Side-chain recognition between a minibinder and a Dscam-like protein

A loop methionine, with its flexible, sulfur-bearing side chain, marks the site considered here on the Down syndrome cell adhesion molecule-like protein of Trichonephila clavata. The binder is an 80-residue miniprotein of three helices.

The target, possibly a single domain of the protein: MAVSWFALSMILFTPSLSLNDVPQIGPFNFPGNIDVGMRASVQCAVMTGEPPFQFSWFKDGHKLADPHGISIGNFGDFISNLIISKVDANSNGNYTCKVSNSAGFDERSAVLSVKGVY

The starting binder: SWYERFTEIGVEVQEAGEPDYTPETRDEMHLEFFERVVELLAEALERDPDDEDALDTYLLAVKEAEKYAERIERRRAAAQ

Computed backbone of the complex, before any changes:
Amino acid sequence: MAVSWFALSMILFTPSLSLNDVPQIGPFNFPGNIDVGMRASVQCAVMTGEPPFQFSWFKDGHKLADPHGISIGNFGDFISNLIISKVDANSNGNYTCKVSNSAGFDERSAVLSVKGVY
Amino acid sequence: SWYERFTEIGVEVQEAGEPDYTPETRDEMHLEFFERVVELLAEALERDPDDEDALDTYLLAVKEAEKYAERIERRRAAAQ
């Protein structure tokens, strides 16, 4: 048990920084041609980076806090789904998913345009 | 389009119910998801090899699947 154990331990304990540690969100779009009364969903899947991840959802720049007809469900800590069971005119808007970890964050936005409203 | 099917993968795994989310199952959950994405996008790229969004997503999914497969293999080897 030589002095080299202390020197080796100090050098090897520096965390390895990797550009792959920052989250990246995969494809993020609503399907086209969503009519009033249809179900709409969008998947926020972390395609790279190191868990654990934290998700935040926004509509038109406001954090979603009161999910009137909106269900947010997760699979593990790397997929978050936003589901609107029955879209209406109030569903229109710009939806943003933000994903973060200790290395950074990513965010993607998608516009939902509901058809068939008068 | 492949994007609608991509979105269905995440919803299908969510609706099937959550497995126990532990360090051991976390790697397997990631691998299962990314292997399904790789399979989907390989088919999409056969139909349209010039689809840049499909290619970018495919390459990310391949890299992630390899990463988690290697972690699972290392864990199993360490358990011997």
């Amino acid at each position: 048990m030589a002095v080299s154990w202390f020197a080796l331990s100090m050098i090897l304990f520096t965390p390895s920084l990797s550009l792959n540690d920052v989250p990246q969100i995969g494809p993020f779009n609503f399907p086209g041609n969503i009519d009033v009364g249809m179900r709409a969903s969008v998947q926020c899947a972390v395609m790279t980076g190191e868990p654990p991840f934290q998700f935040s959802w926004f509509k038109d720049g406001h954090k979603l806090a009161d999910p009137h007809g909106i269900s947010i469900g997760n699979f593990g800590d790397f997929i978050s789904n936003l589901i609107i069971s029955k879209v209406d005119a109030n569903s229109n808007g710009n939806y943003t998913c933000k994903v973060s970890n200790s290395a950074g964050f990513d965010e993607r936005s998608a516009v939902l345009s509901v058809k068939g409203v008068y | 389009s492949w994007y609608e099917r991509f979105t269905e993968i995440g919803v299908e795994v969510q609706e099937a119910g959550e497995p126990d989310y532990t360090p051991e199952t976390r790697d397997e959950m990631h691998l299962e998801f990314f292997e399904r994405v790789v399979e989907l996008l390989a088919e999409a790229l056969e139909r349209d090899p010039d689809d840049e969004d499909a290619l970018d997503t495919y390459l990310l999914a391949v890299k992630e699947a390899e990463k988690y497969a290697e972690r699972i293999e290392r864990r199993r080897a360490a358990a011997q």

Every structure and binding outcome described here is computed rather than measured.

At the start, target Met47 lies against binder Phe6, Phe34, Leu60 and Glu64. Binder Trp2, Tyr3, Phe6 and Thr57 gather around target Pro27, while binder Lys67 and Arg71 form salt bridges with target Glu50. A script chooses the substitutions, making each variant from the working design, the best one so far.

1. Y68R ranks lower than the starting design and is dropped. In helix 3, binder Tyr68 only grazes target Gly49 and Pro51. Arginine also comes near target Glu50 but forms no salt bridge with it. Elsewhere, binder Arg26 pairs with target Asp77, binder Tyr21 loses contacts with that residue, and binder Glu64 leaves target Met47. The cost may lie in these indirect changes.

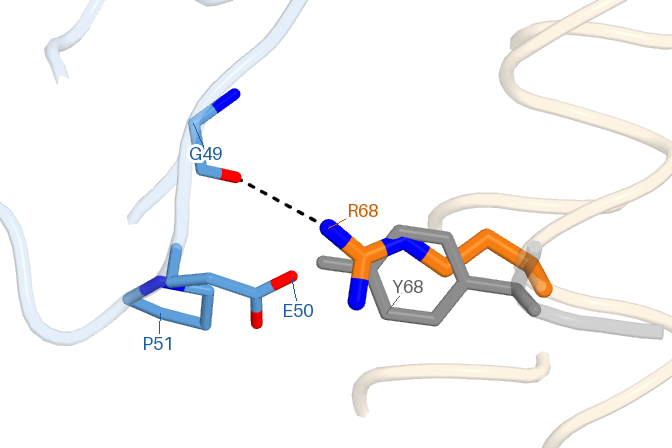
Y68R beside target Gly49, Glu50 and Pro51, with the old side chain gray, the new one orange and target residues blue. Here and below, any dashes link polar atoms that lie close in one sampled model; some don't hold up in repeat predictions, and the text doesn't count them.

2. T7F, D53E, D56K and K63H are together predicted to improve binding, and all enter the working design. In helix 1, binder Phe7 covers target Ser41, Val42 and Gln43, a stretch that threonine hardly reaches. In helix 3, Glu53, a methylene longer than the unengaged aspartate, rests on target Pro27 and forms a salt bridge with target Arg108. Binder Lys56 and His63 make only glancing contacts. The added reach at positions 7 and 53 is a plausible cause, though neither is tested alone.

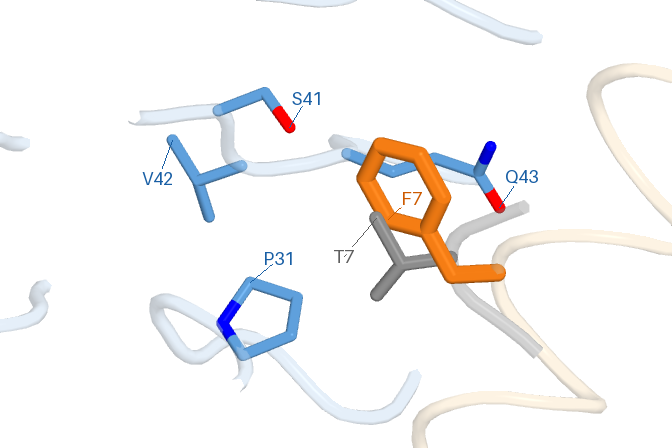
T7F with target Pro31, Ser41, Val42 and Gln43.

3. With Y21S, M29H, A61W and R71K, the variant ranks far lower and is discarded. No reliable complex is predicted, so only the old contacts offer clues. Binder Tyr21, in a loop, hydrogen-bonds to the backbone of target Gly76, and binder Arg71 pairs with target Glu50. Binder Ala61 sits close to target Met47, where a tryptophan may not fit.

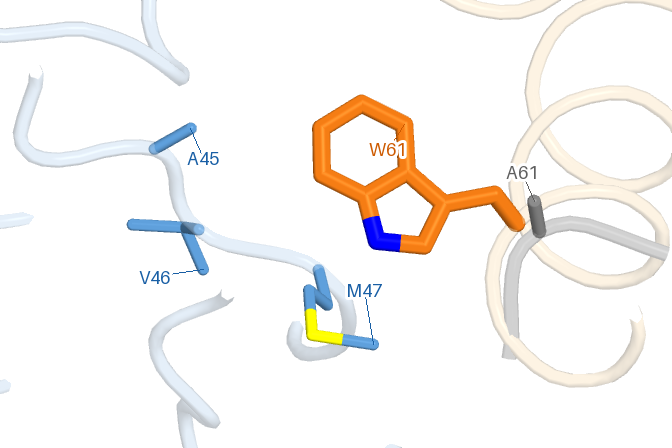
A61W with target Ala45, Val46 and Met47.

4. Y3I, F6I, H30A and E53D give a variant that is far inferior by the score, and the working design stands. The variant has no dependable placement on the target. Beforehand, binder Tyr3, Phe6 and Glu53 all touch target Pro27, and binder His30 lies on target Phe78. Flat aromatic rings stack well against proline, so exchanging them for branched isoleucines may contribute to the loss.

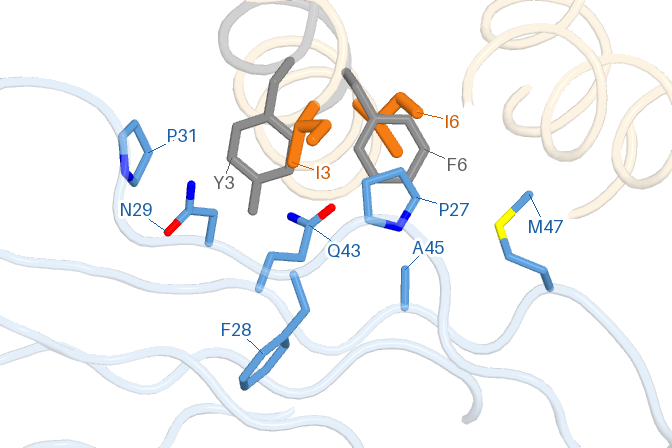
Y3I and F6I, laid onto the earlier design's pose, near target Pro27, Asn29, Pro31, Ala45 and Met47.

5. Y3I, F6I and E53D return, now with F7S, and again the variant ranks far lower and is set aside. It too yields no trustworthy complex. Serine removes the binder ring that covers target Ser41 to Gln43. Since binder His30 is intact this time, suspicion falls on the shared substitutions around target Pro27, without singling one out.

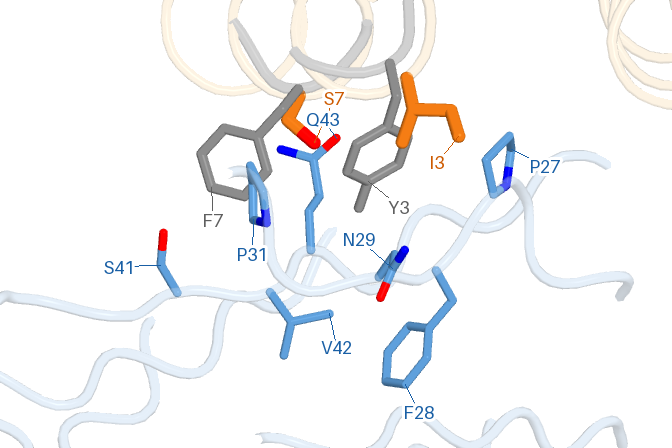
F7S and Y3I, laid onto the earlier design's pose, near target Pro27, Asn29, Pro31 and Ser41 to Gln43.

6. With E64S alone, the modelled interaction gets stronger, and the serine is kept. In helix 3, binder Glu64 leans on target Met47 and Thr48, whereas Ser64 hydrogen-bonds to the backbone of that methionine. A short hydroxyl side chain probably suits this close approach better than a long carboxylate with no charged partner.

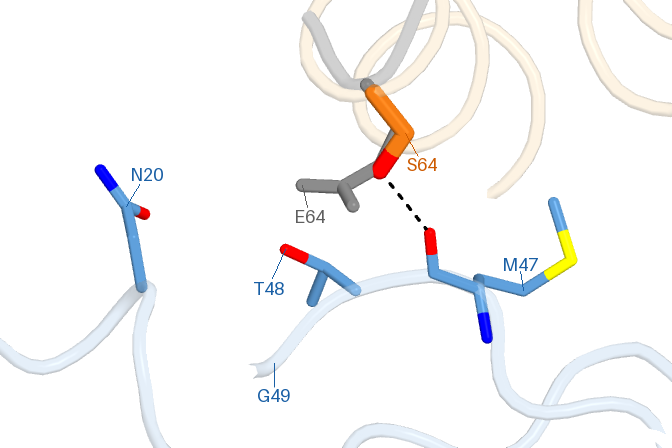
E64S with target Asn20, Met47, Thr48 and Gly49.

7. K67P is predicted to impair binding severely and is not retained. Binder Lys67, in helix 3, both hydrogen-bonds to the backbone of target Gly49 and pairs with target Glu50. Proline does neither and merely brushes target Asn20. Because it lacks a backbone amide hydrogen, it may also distort the helix.

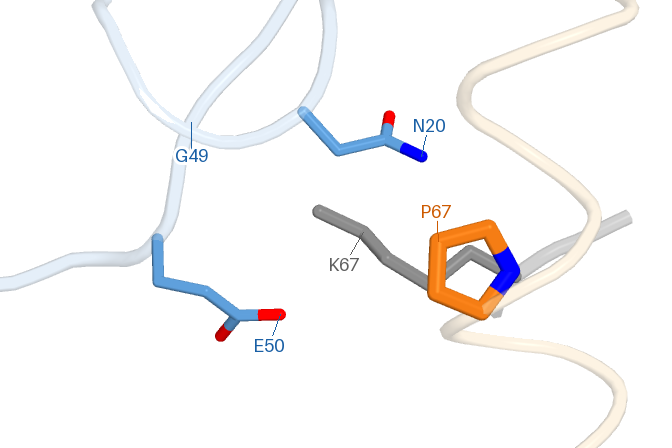
K67P with target Asn20, Gly49 and Glu50.

8. The combination of Y3W, E53D, L60S and A61S ranks far lower, leaving the working design as it is. Binder Trp3 stays on target Pro27 but lacks the tyrosine's contacts with target Asn29 and Pro31, including a hydrogen bond to the backbone. Binder Asp53 loses target Pro27 and Arg108, and binder Ser60 scarcely reaches the surface that leucine covers on target Gln24, Met47 and Thr48. Any of these losses could matter.

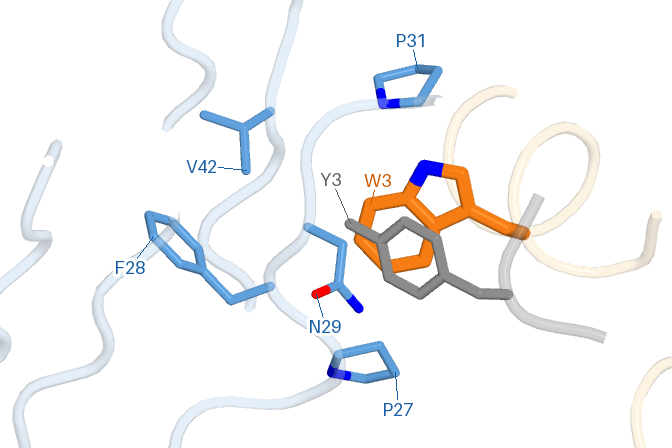
Y3W with target Pro27, Phe28, Asn29, Pro31 and Val42.

9. Under F7L, L60I, Y68L and R71Q, the modelled interaction gets much weaker, and none is kept. Binder Leu7 gives up target Ser41 and Val42. Binder Ile60, branched closer to the backbone than leucine, keeps target Met47 but loses Gln24 and Thr48. Binder Gln71 offers target Glu50 a neutral hydrogen bond in place of a salt bridge. Binder Phe6 and Phe33 also come off target Met47, so the damage may be spread widely.

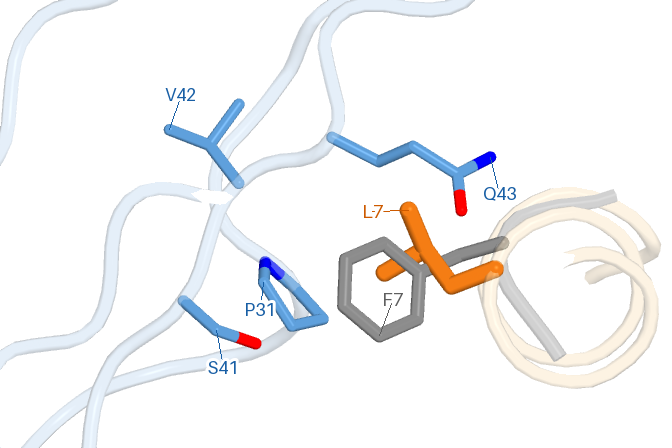
F7L with target Pro31, Ser41, Val42 and Gln43.

10. A variant bearing F7T, Y21N, H30R and Y58F is superior by the score and becomes the working design. In helix 2, Arg30 turns the histidine's hydrogen bond with target Asp77 into a salt bridge, retains target Phe78 and adds target Pro51. Binder Thr7 keeps only target Gln43, while binder Asn21 and Phe58 have no lasting contact. The binder shifts, bringing its Val11 onto target Phe75 and its Phe34 onto target Phe78. Arginine's charge and long stem offer an attractive explanation, but the gain belongs to the whole set. In this setting, the rings at positions 7 and 21 appear dispensable.

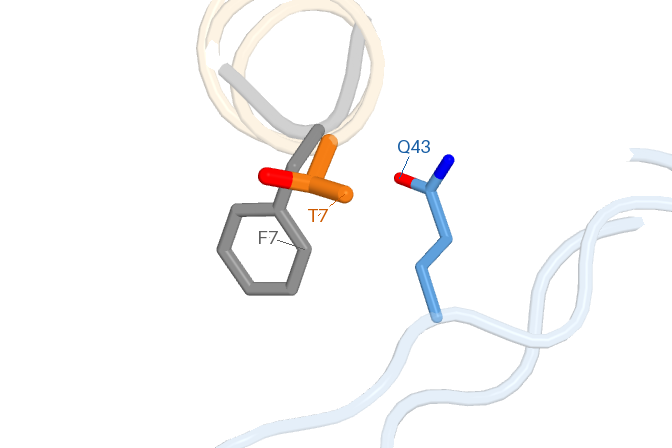
F7T beside target Gln43, with the old binder laid onto the new pose.

11. F34I by itself ranks far lower, so phenylalanine stays. From helix 2, binder Phe34 spans target Met47 and Phe78, while isoleucine reaches only the methionine. The binder moves and, despite some new contacts, its Val11 leaves target Phe75, its Glu53 leaves target Pro27, and its Lys67 loses the bond to target Gly49. The ring probably helps to position the whole interface by bridging two target loops.

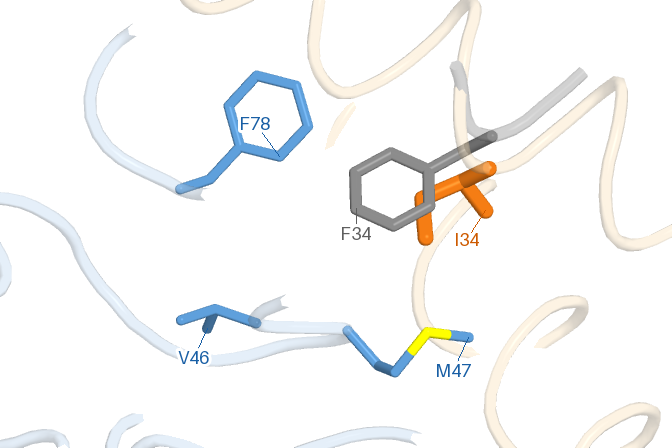
F34I with target Val46, Met47 and Phe78.

12. R30N, F33K, T57N and F58Y are predicted to impair binding greatly and are dropped. In a shifted complex, binder Asn30 reduces the salt bridge with target Asp77 to a hydrogen bond and loses target Pro51. Binder Lys33 only skims target Phe78 and Ile79, where phenylalanine sits closely, and binder Asn57 loses target Met47. These polar replacements seem poorly matched to a largely nonpolar surface.

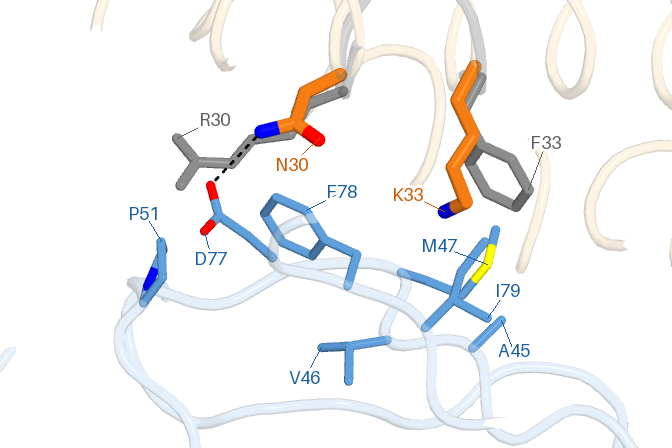
R30N and F33K with target Met47, Pro51, Asp77, Phe78 and Ile79.

13. E35Q, L60I, A61E and R71E make a variant far inferior by the score, and it is not pursued. Its position on the target cannot be predicted with confidence. In the working design, binder Leu60 covers target Leu17, Met47 and Thr48, and binder Arg71 pairs with target Glu50. Glutamate at 71 would be expected to repel that partner, and at 61 it would bring a charge near target Met47.

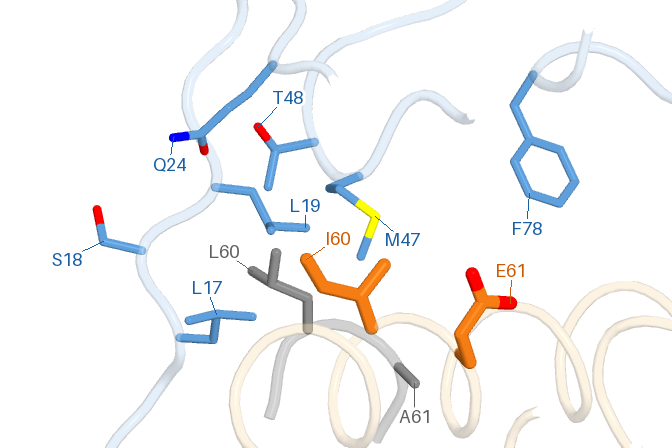
L60I and A61E with target Leu17, Gln24, Met47, Thr48 and Phe78.

14. R30I, F33L, F34R and F58N together rank far lower and are discarded. No credible bound arrangement emerges. The substitutions alter binder Arg30, Phe33 and Phe34, the helix 2 residues around target Phe78. Losing the salt bridge to target Asp77 while putting a charge between target Met47 and Phe78 is a likely, though untested, explanation.

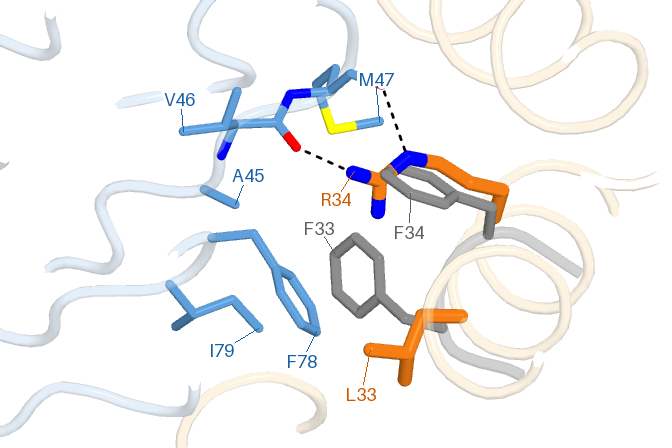
F34R and F33L with target Ala45, Val46, Met47, Phe78 and Ile79.

15. V11E leaves predicted binding about unchanged, and the working design keeps valine. In helix 1, binder Val11 rests on target Phe75, whereas glutamate only approaches target Arg39 and Asn81. Binder Gln14 also loses its hydrogen bond to the backbone of target Gly76. These lost contacts do not explain the even result, unless they contribute little.

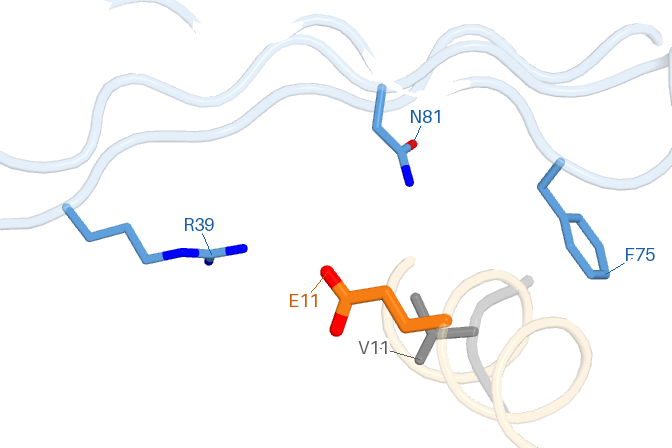
V11E with target Arg39, Phe75 and Asn81.

16. With Y3W, F6L, F34W and E39D, the modelled interaction gets far weaker, and the variant is set aside. Binder Trp3 gains a backbone hydrogen bond with target Gln43 but again forfeits target Asn29. Binder Leu6 loses the phenylalanine's contacts with target Pro27 and Met47. Binder Trp34 still spans target Met47 and Phe78, and position 39 stays clear of the target, so the contacts point tentatively to helix 1.

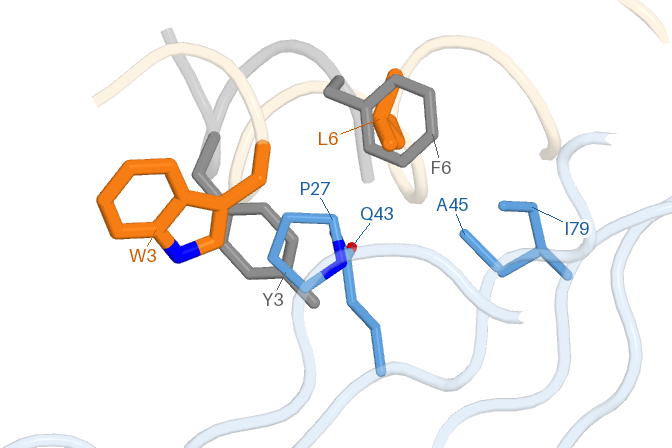
Y3W and F6L near target Pro27, Gln43, Ala45 and Ile79, with the old binder laid onto the new pose.

The best design overall is variant 10, which ranks far higher than the start and has a confidently predicted interface. It carries Y21N, H30R, D53E, D56K, Y58F, K63H and E64S, with position 7 back at threonine.

Its sequence: SWYERFTEIGVEVQEAGEPDNTPETRDEMRLEFFERVVELLAEALERDPDDEEALKTFLLAVHSAEKYAERIERRRAAAQ

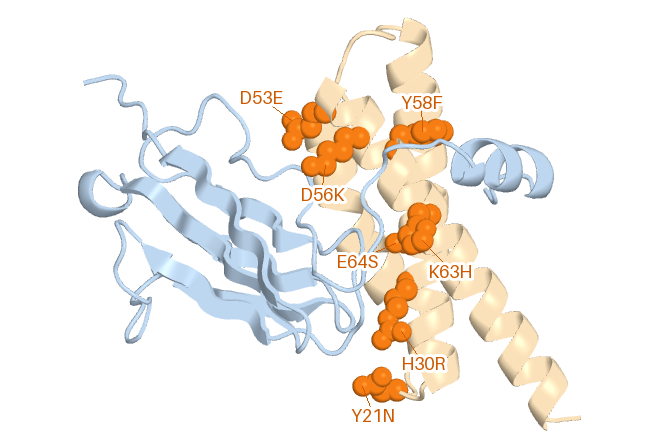
The final complex, with the target pale blue, the binder pale orange and side chains that differ from the start as orange spheres.

The predictions favor a binder that covers target Pro27, Met47 and Phe78 with aromatic and other nonpolar side chains. Binder Phe34, bridging the methionine and phenylalanine, has the support of a single substitution. Contacts and combined substitutions also argue for binder Tyr3 and Phe6 on target Pro27, binder Phe33 on target Phe78 and Ile79, and binder Leu60 over target Met47 and Thr48.

Around this core, the predictions favor a small hydrogen-bonding serine at binder position 64, facing the backbone of target Met47, and complementary charges: binder Lys67 and Arg71 for target Glu50, binder Arg30 for target Asp77, and binder Glu53 for target Arg108. Binder position 11 tolerates glutamate. The clearest things to avoid are isoleucine at 34 and proline at 67. On the weaker evidence of combined substitutions, the predictions also disfavor replacing the rings at 3 and 6, shortening or reshaping Leu60, placing charges against the nonpolar core, and facing target Glu50 with another acid.